The target is the KH type-2 domain of small ribosomal subunit protein uS3 from Solibacter usitatus: LKAALRERLKSAGVSSIEVDRPGNKLRVTIRTSRPGIIIGRKGAEIEKLKQDMAKKTKREVFIDIQEVH

The starting binder is an antibody Fv: VH: EVQLVQSGAEVKKPGASVKVSCKASGYIKGINNLHWVRQAPGQGLEWIGGIFVFLNFIKYRQKFQGRVTMTADTSTSTVYMELSSLRSEDTAVYYCARRSSSYSGDSSVYLLAVWGQGTLVTVSS VL: DVQVTQSPSSLSASVGDRVTITCRSSQSLLDDDDVDALSWYLHKPGKAPQLLIYEASNRASGVPDRFSGSGSGTDFTLTISSLQPEDFATYYCMQSYDIPVTFGQGTKVEIK

The two are predicted to dock like this:
Amino acid sequence: LKAALRERLKSAGVSSIEVDRPGNKLRVTIRTSRPGIIIGRKGAEIEKLKQDMAKKTKREVFIDIQEVH
Amino acid sequence: EVQLVQSGAEVKKPGASVKVSCKASGYIKGINNLHWVRQAPGQGLEWIGGIFVFLNFIKYRQKFQGRVTMTADTSTSTVYMELSSLRSEDTAVYYCARRSSSYSGDSSVYLLAVWGQGTLVTVSS
Amino acid sequence: DVQVTQSPSSLSASVGDRVTITCRSSQSLLDDDDVDALSWYLHKPGKAPQLLIYEASNRASGVPDRFSGSGSGTDFTLTISSLQPEDFATYYCMQSYDIPVTFGQGTKVEIK
């Protein structure tokens, strides 16, 4: 999962991708120096990926975009 | 197509706060992302910020940082924008806007294809 | 922040005239997919803004053929090939390459 996300987002300044599973949920944290680029160009793809992960894992999925300096 | 319906006009005194709502109606199961834009009298369009609900991300233009709060209620498909510490310079028509569902998934989430009708906020002594 | 600047700030023209409005960005708006993140809007008093052109050159749905957009990178142009009475408005370019998204200062088109 992390490797697939990093490959899709490699041009958008991603510094880290963290995945954790609090309770019955899946949380993906994407840390980036360029959050506007990720949201603008890849936002729809990320939203689709969120939906696909929810179907596949049968978990509620949360995606967090965090700006880093 | 989706419509964005905003709350009605407001008259406020300096130092007060205002909370404007924007509700999506028609064929939408929720609000994914929404932008707020204003126009003061005699001025151009100014982006205030955007809320990107499915990405758990909110960005405000720096000049509004600390005075603006955007929240979403996905169960009612409604986004709120609250602006505090109002000044006379905040007198403006406030619009919400979002991308159209009729464009392909390749179009940017920043594209402002669908607009609310506008909410006049007047700040006067 | 990315800035965009329009020229002219205002113009007067007659029905039937060809009108051009330029927009210049402080940095390239061309993304990794070779798409220019620039759009054009029309705004009339008392009405919501209307999207005219997206991705520099694509007409939005319902926009007449007389409106066209061109340019790439940092320099962009909106052209109205034959001005109509309903085209009285203020026109804005907007960059959407990065947040904060920013509008040009506007170009007011007035009829002679």

The site centres on a largely helical stretch of the target, from Pro35 to Lys50, and a neighbouring strand. Target Pro35, Ile39 and Ile65 offer a hydrophobic patch, Gly36 and Gly40 leave backbone accessible, and Arg41, Glu47, Asp64 and Glu67 add charge. Numbering is sequential along each chain, and binder residues are marked heavy-chain or light-chain. All structures and outcomes here are computed predictions, unverified by measurement.

Round 1 makes the edit light-chain Asp98→Lys in CDR-L3, and the model says it weakens the interface. The aspartate only grazes target Gly36 and Ile37, yet the lysine variant cannot be placed reliably on the target. Charge reversal may matter, but such faint contacts do not explain the loss.

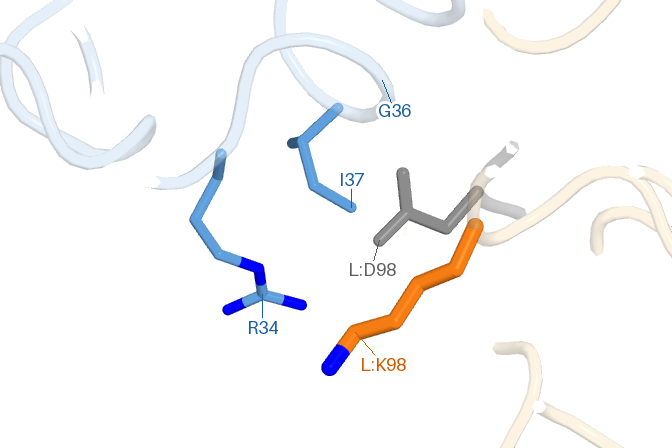
Light-chain Asp98→Lys is overlaid on the earlier pose, with the old side chain gray, the new one orange, and target Arg34, Gly36 and Ile37 blue. Each close-up shows one of several predicted models, with close polar atoms joined by dashes; the text follows the consensus of the predictions, so the two can differ.

In round 2, heavy-chain Tyr110→Phe in CDR-H3 is predicted to weaken binding. The tyrosine lies against target Gly36, Ile39 and Gly40 and hydrogen bonds to the glycines' backbone. Phenylalanine keeps the ring but lacks the hydroxyl, so the variant's uncertain placement suggests a lost polar anchor.

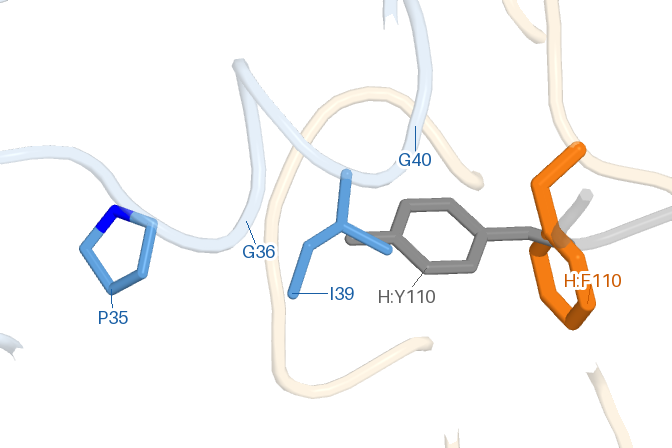
Heavy-chain Tyr110→Phe is overlaid on the earlier pose beside target Pro35, Gly36, Ile39 and Gly40.

With light-chain Asp31→Tyr in round 3, the binder is expected to hold the target less firmly. This CDR-L1 aspartate rests against target Arg41, and no dependable pose emerges with tyrosine. A small acid probably suits the positive arginine better than a neutral residue does.

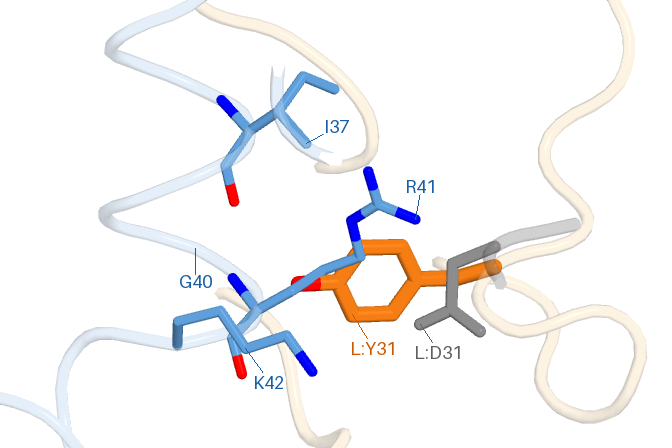
Light-chain Asp31→Tyr is superposed on the earlier pose near target Ile37, Gly40, Arg41 and Lys42.

Round 4 pairs heavy-chain Phe54→Thr and Phe57→Ile in CDR-H2, and the modelled interface weakens. The first ring meets target Glu47, while the second covers target Pro35, Ile39 and Ile65. The smaller, branched replacements leave the pose unresolved, and this round alone cannot divide the blame.

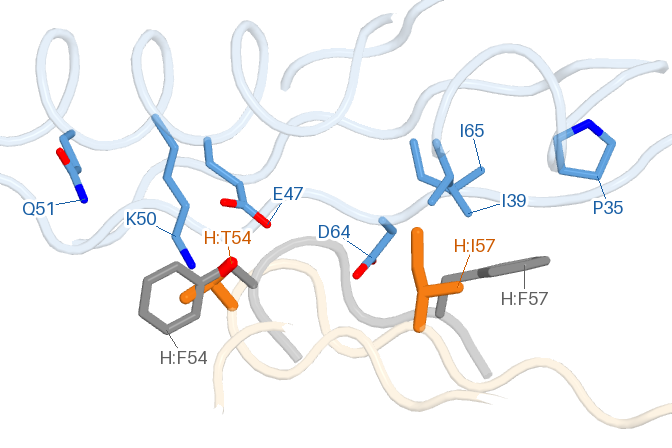
Heavy-chain Phe54→Thr and Phe57→Ile are overlaid on the earlier pose near target Pro35, Ile39, Glu47, Lys50 and Ile65.

In round 5, heavy-chain Arg99→Glu in CDR-H3 weakens predicted binding. The arginine just brushes target Ala44, which does little to explain why the variant has no clear placement. Altered local charge or loop shape could be responsible.

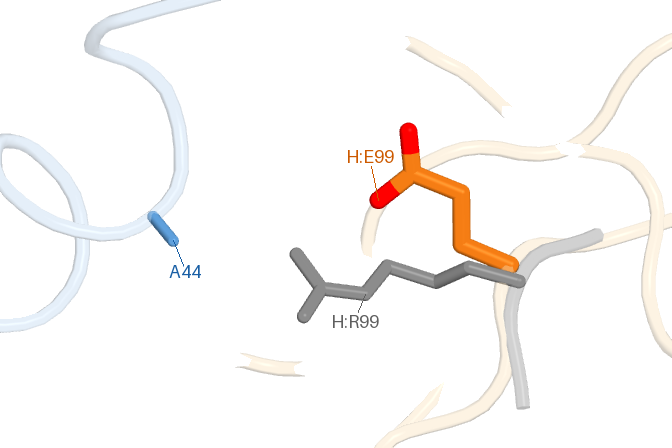
Heavy-chain Arg99→Glu is set on the earlier pose beside target Ala44.

With heavy-chain Phe57→Thr in round 6, the binder is predicted to grip less firmly. The ring spans target Pro35, Ile39 and Ile65, whereas threonine yields no trustworthy pose. A short, polar side chain probably cannot cover this patch. The starting sequence remains the working design.

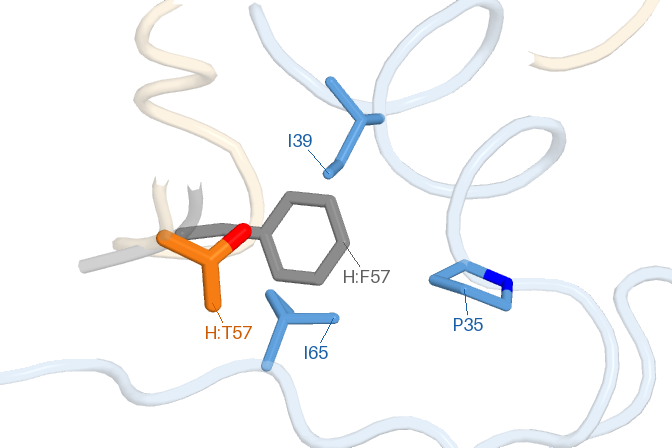
Heavy-chain Phe57→Thr is overlaid on the earlier pose against target Pro35, Ile39 and Ile65.

Round 7 makes the edit light-chain Ile99→Phe in CDR-L3, and the model says it strengthens the interface. Isoleucine reaches only target Gly36, while phenylalanine also meets Pro35 and Ile39. The broad ring likely buries more of the hydrophobic patch, with the glycine leaving room for its approach. The edit enters the working design.

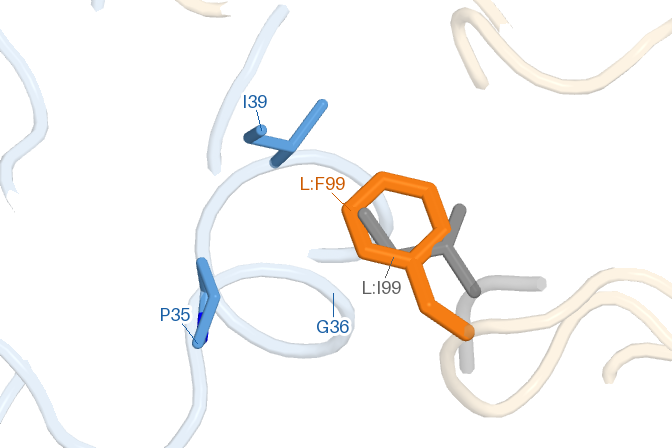
Light-chain Ile99→Phe is shown with target Pro35, Gly36 and Ile39.

In round 8, heavy-chain Phe57→Leu is predicted to weaken binding greatly. The ring's packing against target Pro35, Ile39 and Ile65 gives way to an uncertain pose. Leucine is also hydrophobic, so the size and flatness of phenylalanine seem to matter.

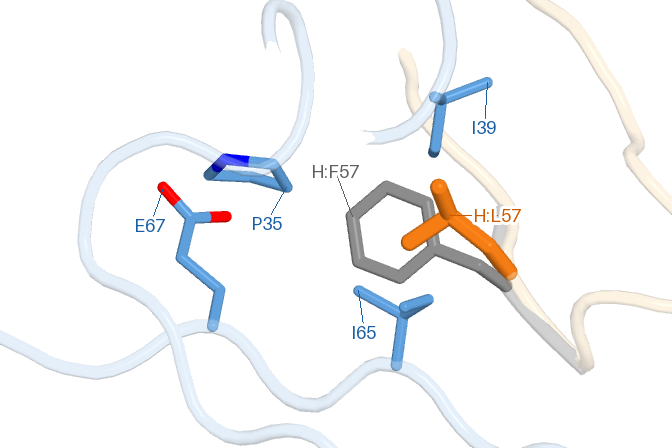
Heavy-chain Phe57→Leu is superposed on the earlier pose near target Pro35, Ile39, Ile65 and Glu67.

With heavy-chain Tyr110→Phe, now made on the updated working design in round 9, the expected hold is far weaker. The tyrosine still bonds to the backbone of target Gly36 and Gly40, and phenylalanine again leaves placement in doubt. The added light-chain packing apparently cannot replace the hydroxyl.

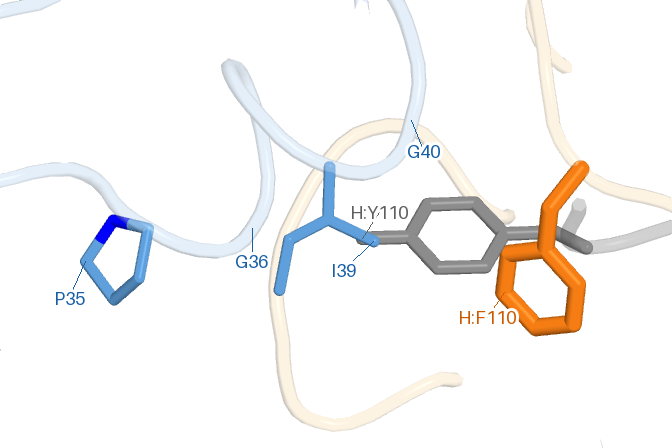
Heavy-chain Tyr110→Phe is set on the earlier pose with target Pro35, Gly36, Ile39 and Gly40.

Round 10 makes heavy-chain Phe57→Ile alone, and the modelled interface weakens sharply. Where the ring covers target Pro35, Ile39 and Ile65, isoleucine gives no reliable arrangement. Threonine, leucine and isoleucine all fall short here, which points to a preference for an aromatic face.

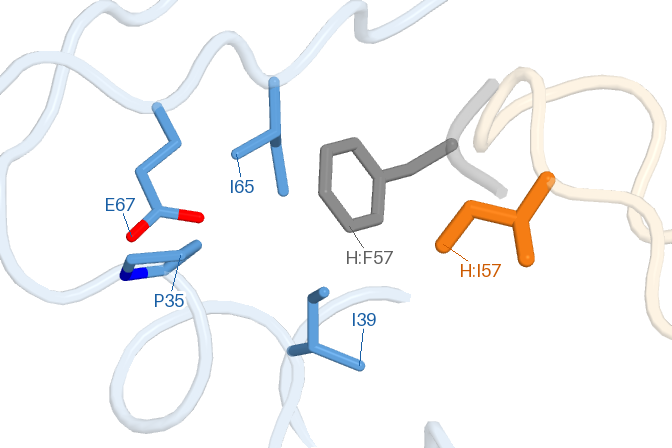
Heavy-chain Phe57→Ile is shown with target Pro35, Ile39, Ile65 and Glu67.

In round 11, heavy-chain Phe54→Val in CDR-H2 and Val109→Leu in CDR-H3 together strengthen predicted binding. The new valine keeps the ring's contact with target Glu47 but gives up Gly43. The leucine keeps its predecessor's contact with target Ile39 and extends to Gly43, Ala44 and Glu47. One side chain may be filling space that the other vacates, although neither edit can be credited separately.

Elsewhere, heavy-chain Leu55 gains contact with target Glu47, and heavy-chain Ser108 gains a hydrogen bond to the backbone of target Gly40. Light-chain Asp98 loses a salt bridge to target Arg34 that is present just before these edits. Both edits are carried forward.

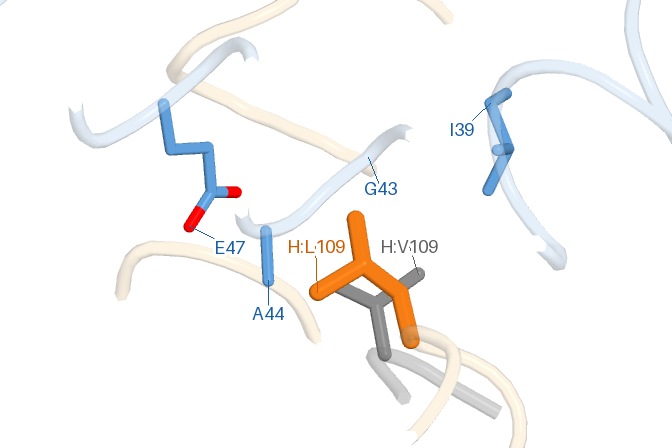
Heavy-chain Val109→Leu is shown with target Ile39, Gly43, Ala44 and Glu47.

With light-chain Phe99→His in round 12, the binder is expected to hold far less firmly. Phenylalanine covers target Pro35, Gly36 and Ile39, but the histidine variant has no convincing pose. Its smaller, polar ring is probably a poor match for this nonpolar surface.

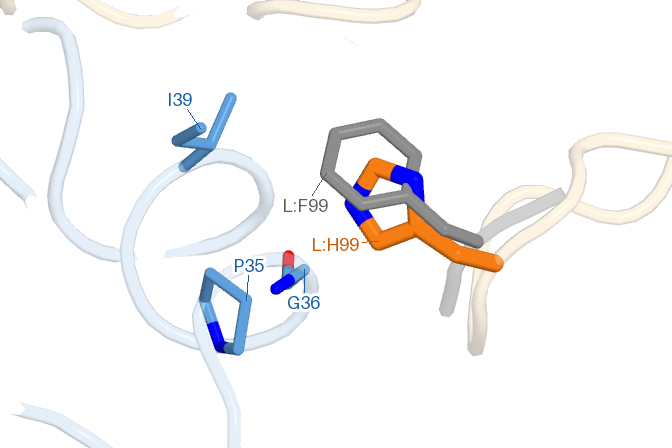
Light-chain Phe99→His is overlaid on the earlier pose beside target Pro35, Gly36 and Ile39.

Round 13 makes the edit heavy-chain Lys59→Asp in CDR-H2, and the model says it greatly weakens the interface. The lysine forms a salt bridge with target Glu67, and the variant cannot be positioned with confidence. Aspartate likely turns that attraction into repulsion.

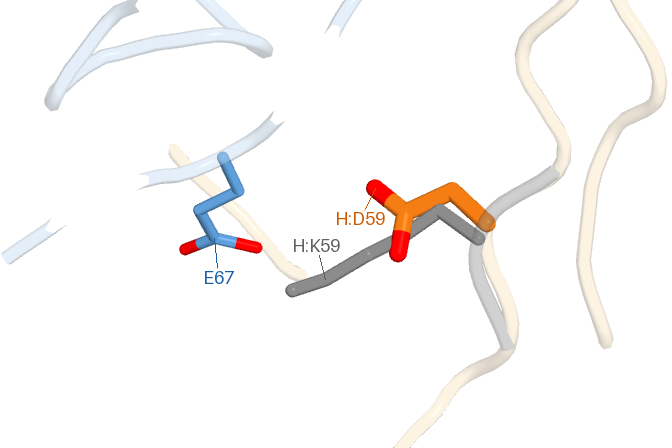
Heavy-chain Lys59→Asp is superposed on the earlier pose near target Glu67.

In round 14, light-chain Asp31→Asn and Asp98→Ser are predicted to weaken binding greatly. The first aspartate lies against target Arg41, the second skims target Gly36 and Ile37, and replacing them leaves the pose uncertain. Losing negative charge near a basic stretch of the target is a plausible cause, but the two effects cannot be separated.

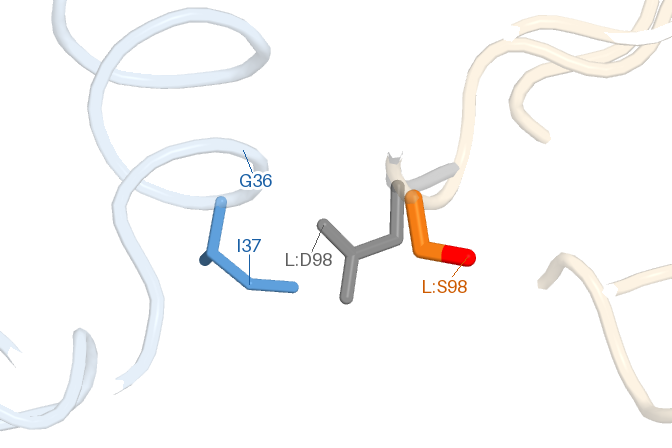
Light-chain Asp98→Ser is set on the earlier pose beside target Gly36 and Ile37.

With heavy-chain Gly105→Ser in round 15, the binder is predicted to hold more firmly. This CDR-H3 glycine has no consistent target contact, and serine only grazes target Ala44 and Lys48. Meanwhile, heavy-chain Ser108 loses its hydrogen bond to target Gly40, and heavy-chain Tyr110 loses packing against target Gly36. These contacts do not explain the gain, though serine may steady the loop by being less flexible than glycine. The edit joins the working design.

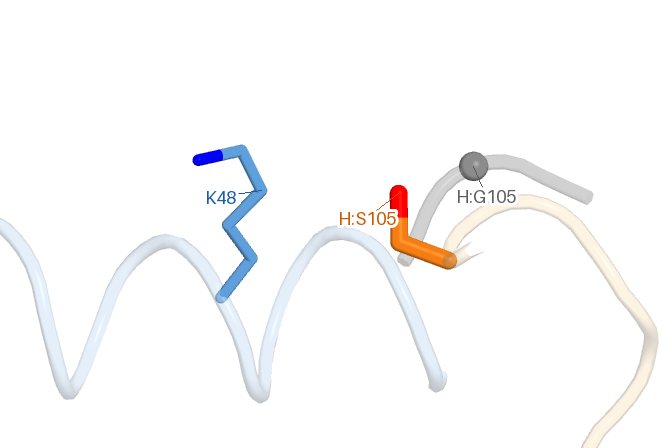
Heavy-chain Gly105→Ser is shown near target Lys48, with the old binder laid onto the new pose.

Round 16 makes the edit light-chain Asp98→Gly, and the modelled interface becomes much weaker. In the working design, this aspartate now sits against target Gly36 and Ile37 and hydrogen bonds to the Ile37 backbone. Glycine removes the side chain and leaves no dependable pose. Together with the lysine and serine variants, this suggests that the position favors aspartate's charge and hydrogen bonding.

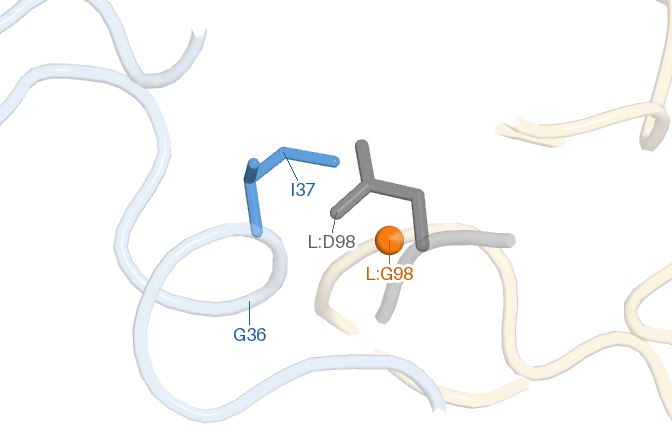
Light-chain Asp98→Gly is shown with target Gly36 and Ile37.

The best design overall comes from round 15 and carries light-chain Ile99→Phe with heavy-chain Phe54→Val, Gly105→Ser and Val109→Leu. Its interface is modelled with confidence, and it is predicted to bind far better than the start.

Its sequence is: VH: EVQLVQSGAEVKKPGASVKVSCKASGYIKGINNLHWVRQAPGQGLEWIGGIFVVLNFIKYRQKFQGRVTMTADTSTSTVYMELSSLRSEDTAVYYCARRSSSYSSDSSLYLLAVWGQGTLVTVSS VL: DVQVTQSPSSLSASVGDRVTITCRSSQSLLDDDDVDALSWYLHKPGKAPQLLIYEASNRASGVPDRFSGSGSGTDFTLTISSLQPEDFATYYCMQSYDFPVTFGQGTKVEIK

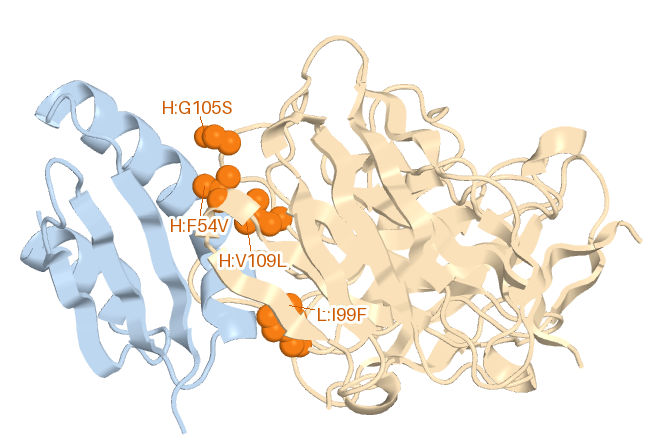
The whole final complex shows the target in pale blue, the binder in pale orange, and side chains that differ from the start as orange spheres.

For this target, the predictions favor broad hydrophobic coverage around Ile39. Heavy-chain Phe57 and light-chain Phe99 supply nonpolar rings over target Pro35 and Ile39, supported by heavy-chain Phe52 and Leu55. Heavy-chain Val54 and Leu109, favored as a pair, carry the packing along the helix around target Glu47. Serine is preferred to glycine at heavy-chain position 105, despite making little contact.

Around that core, the predictions favor matched polar partners. Heavy-chain Tyr110 and light-chain Asp98 hydrogen bond to exposed helical backbone, while the backbone of heavy-chain Leu55 pairs with that of target Ile65. Heavy-chain Lys59 complements target Glu67, and light-chain Asp31, Asp32 and Asp33 face target Arg41 and Lys42. The changes to avoid, by these predictions, are smaller or more polar replacements for heavy-chain Phe57 or light-chain Phe99, loss of the heavy-chain Tyr110 hydroxyl, charge reversal at heavy-chain Lys59 or Arg99, and removal of the acids at light-chain positions 31 and 98.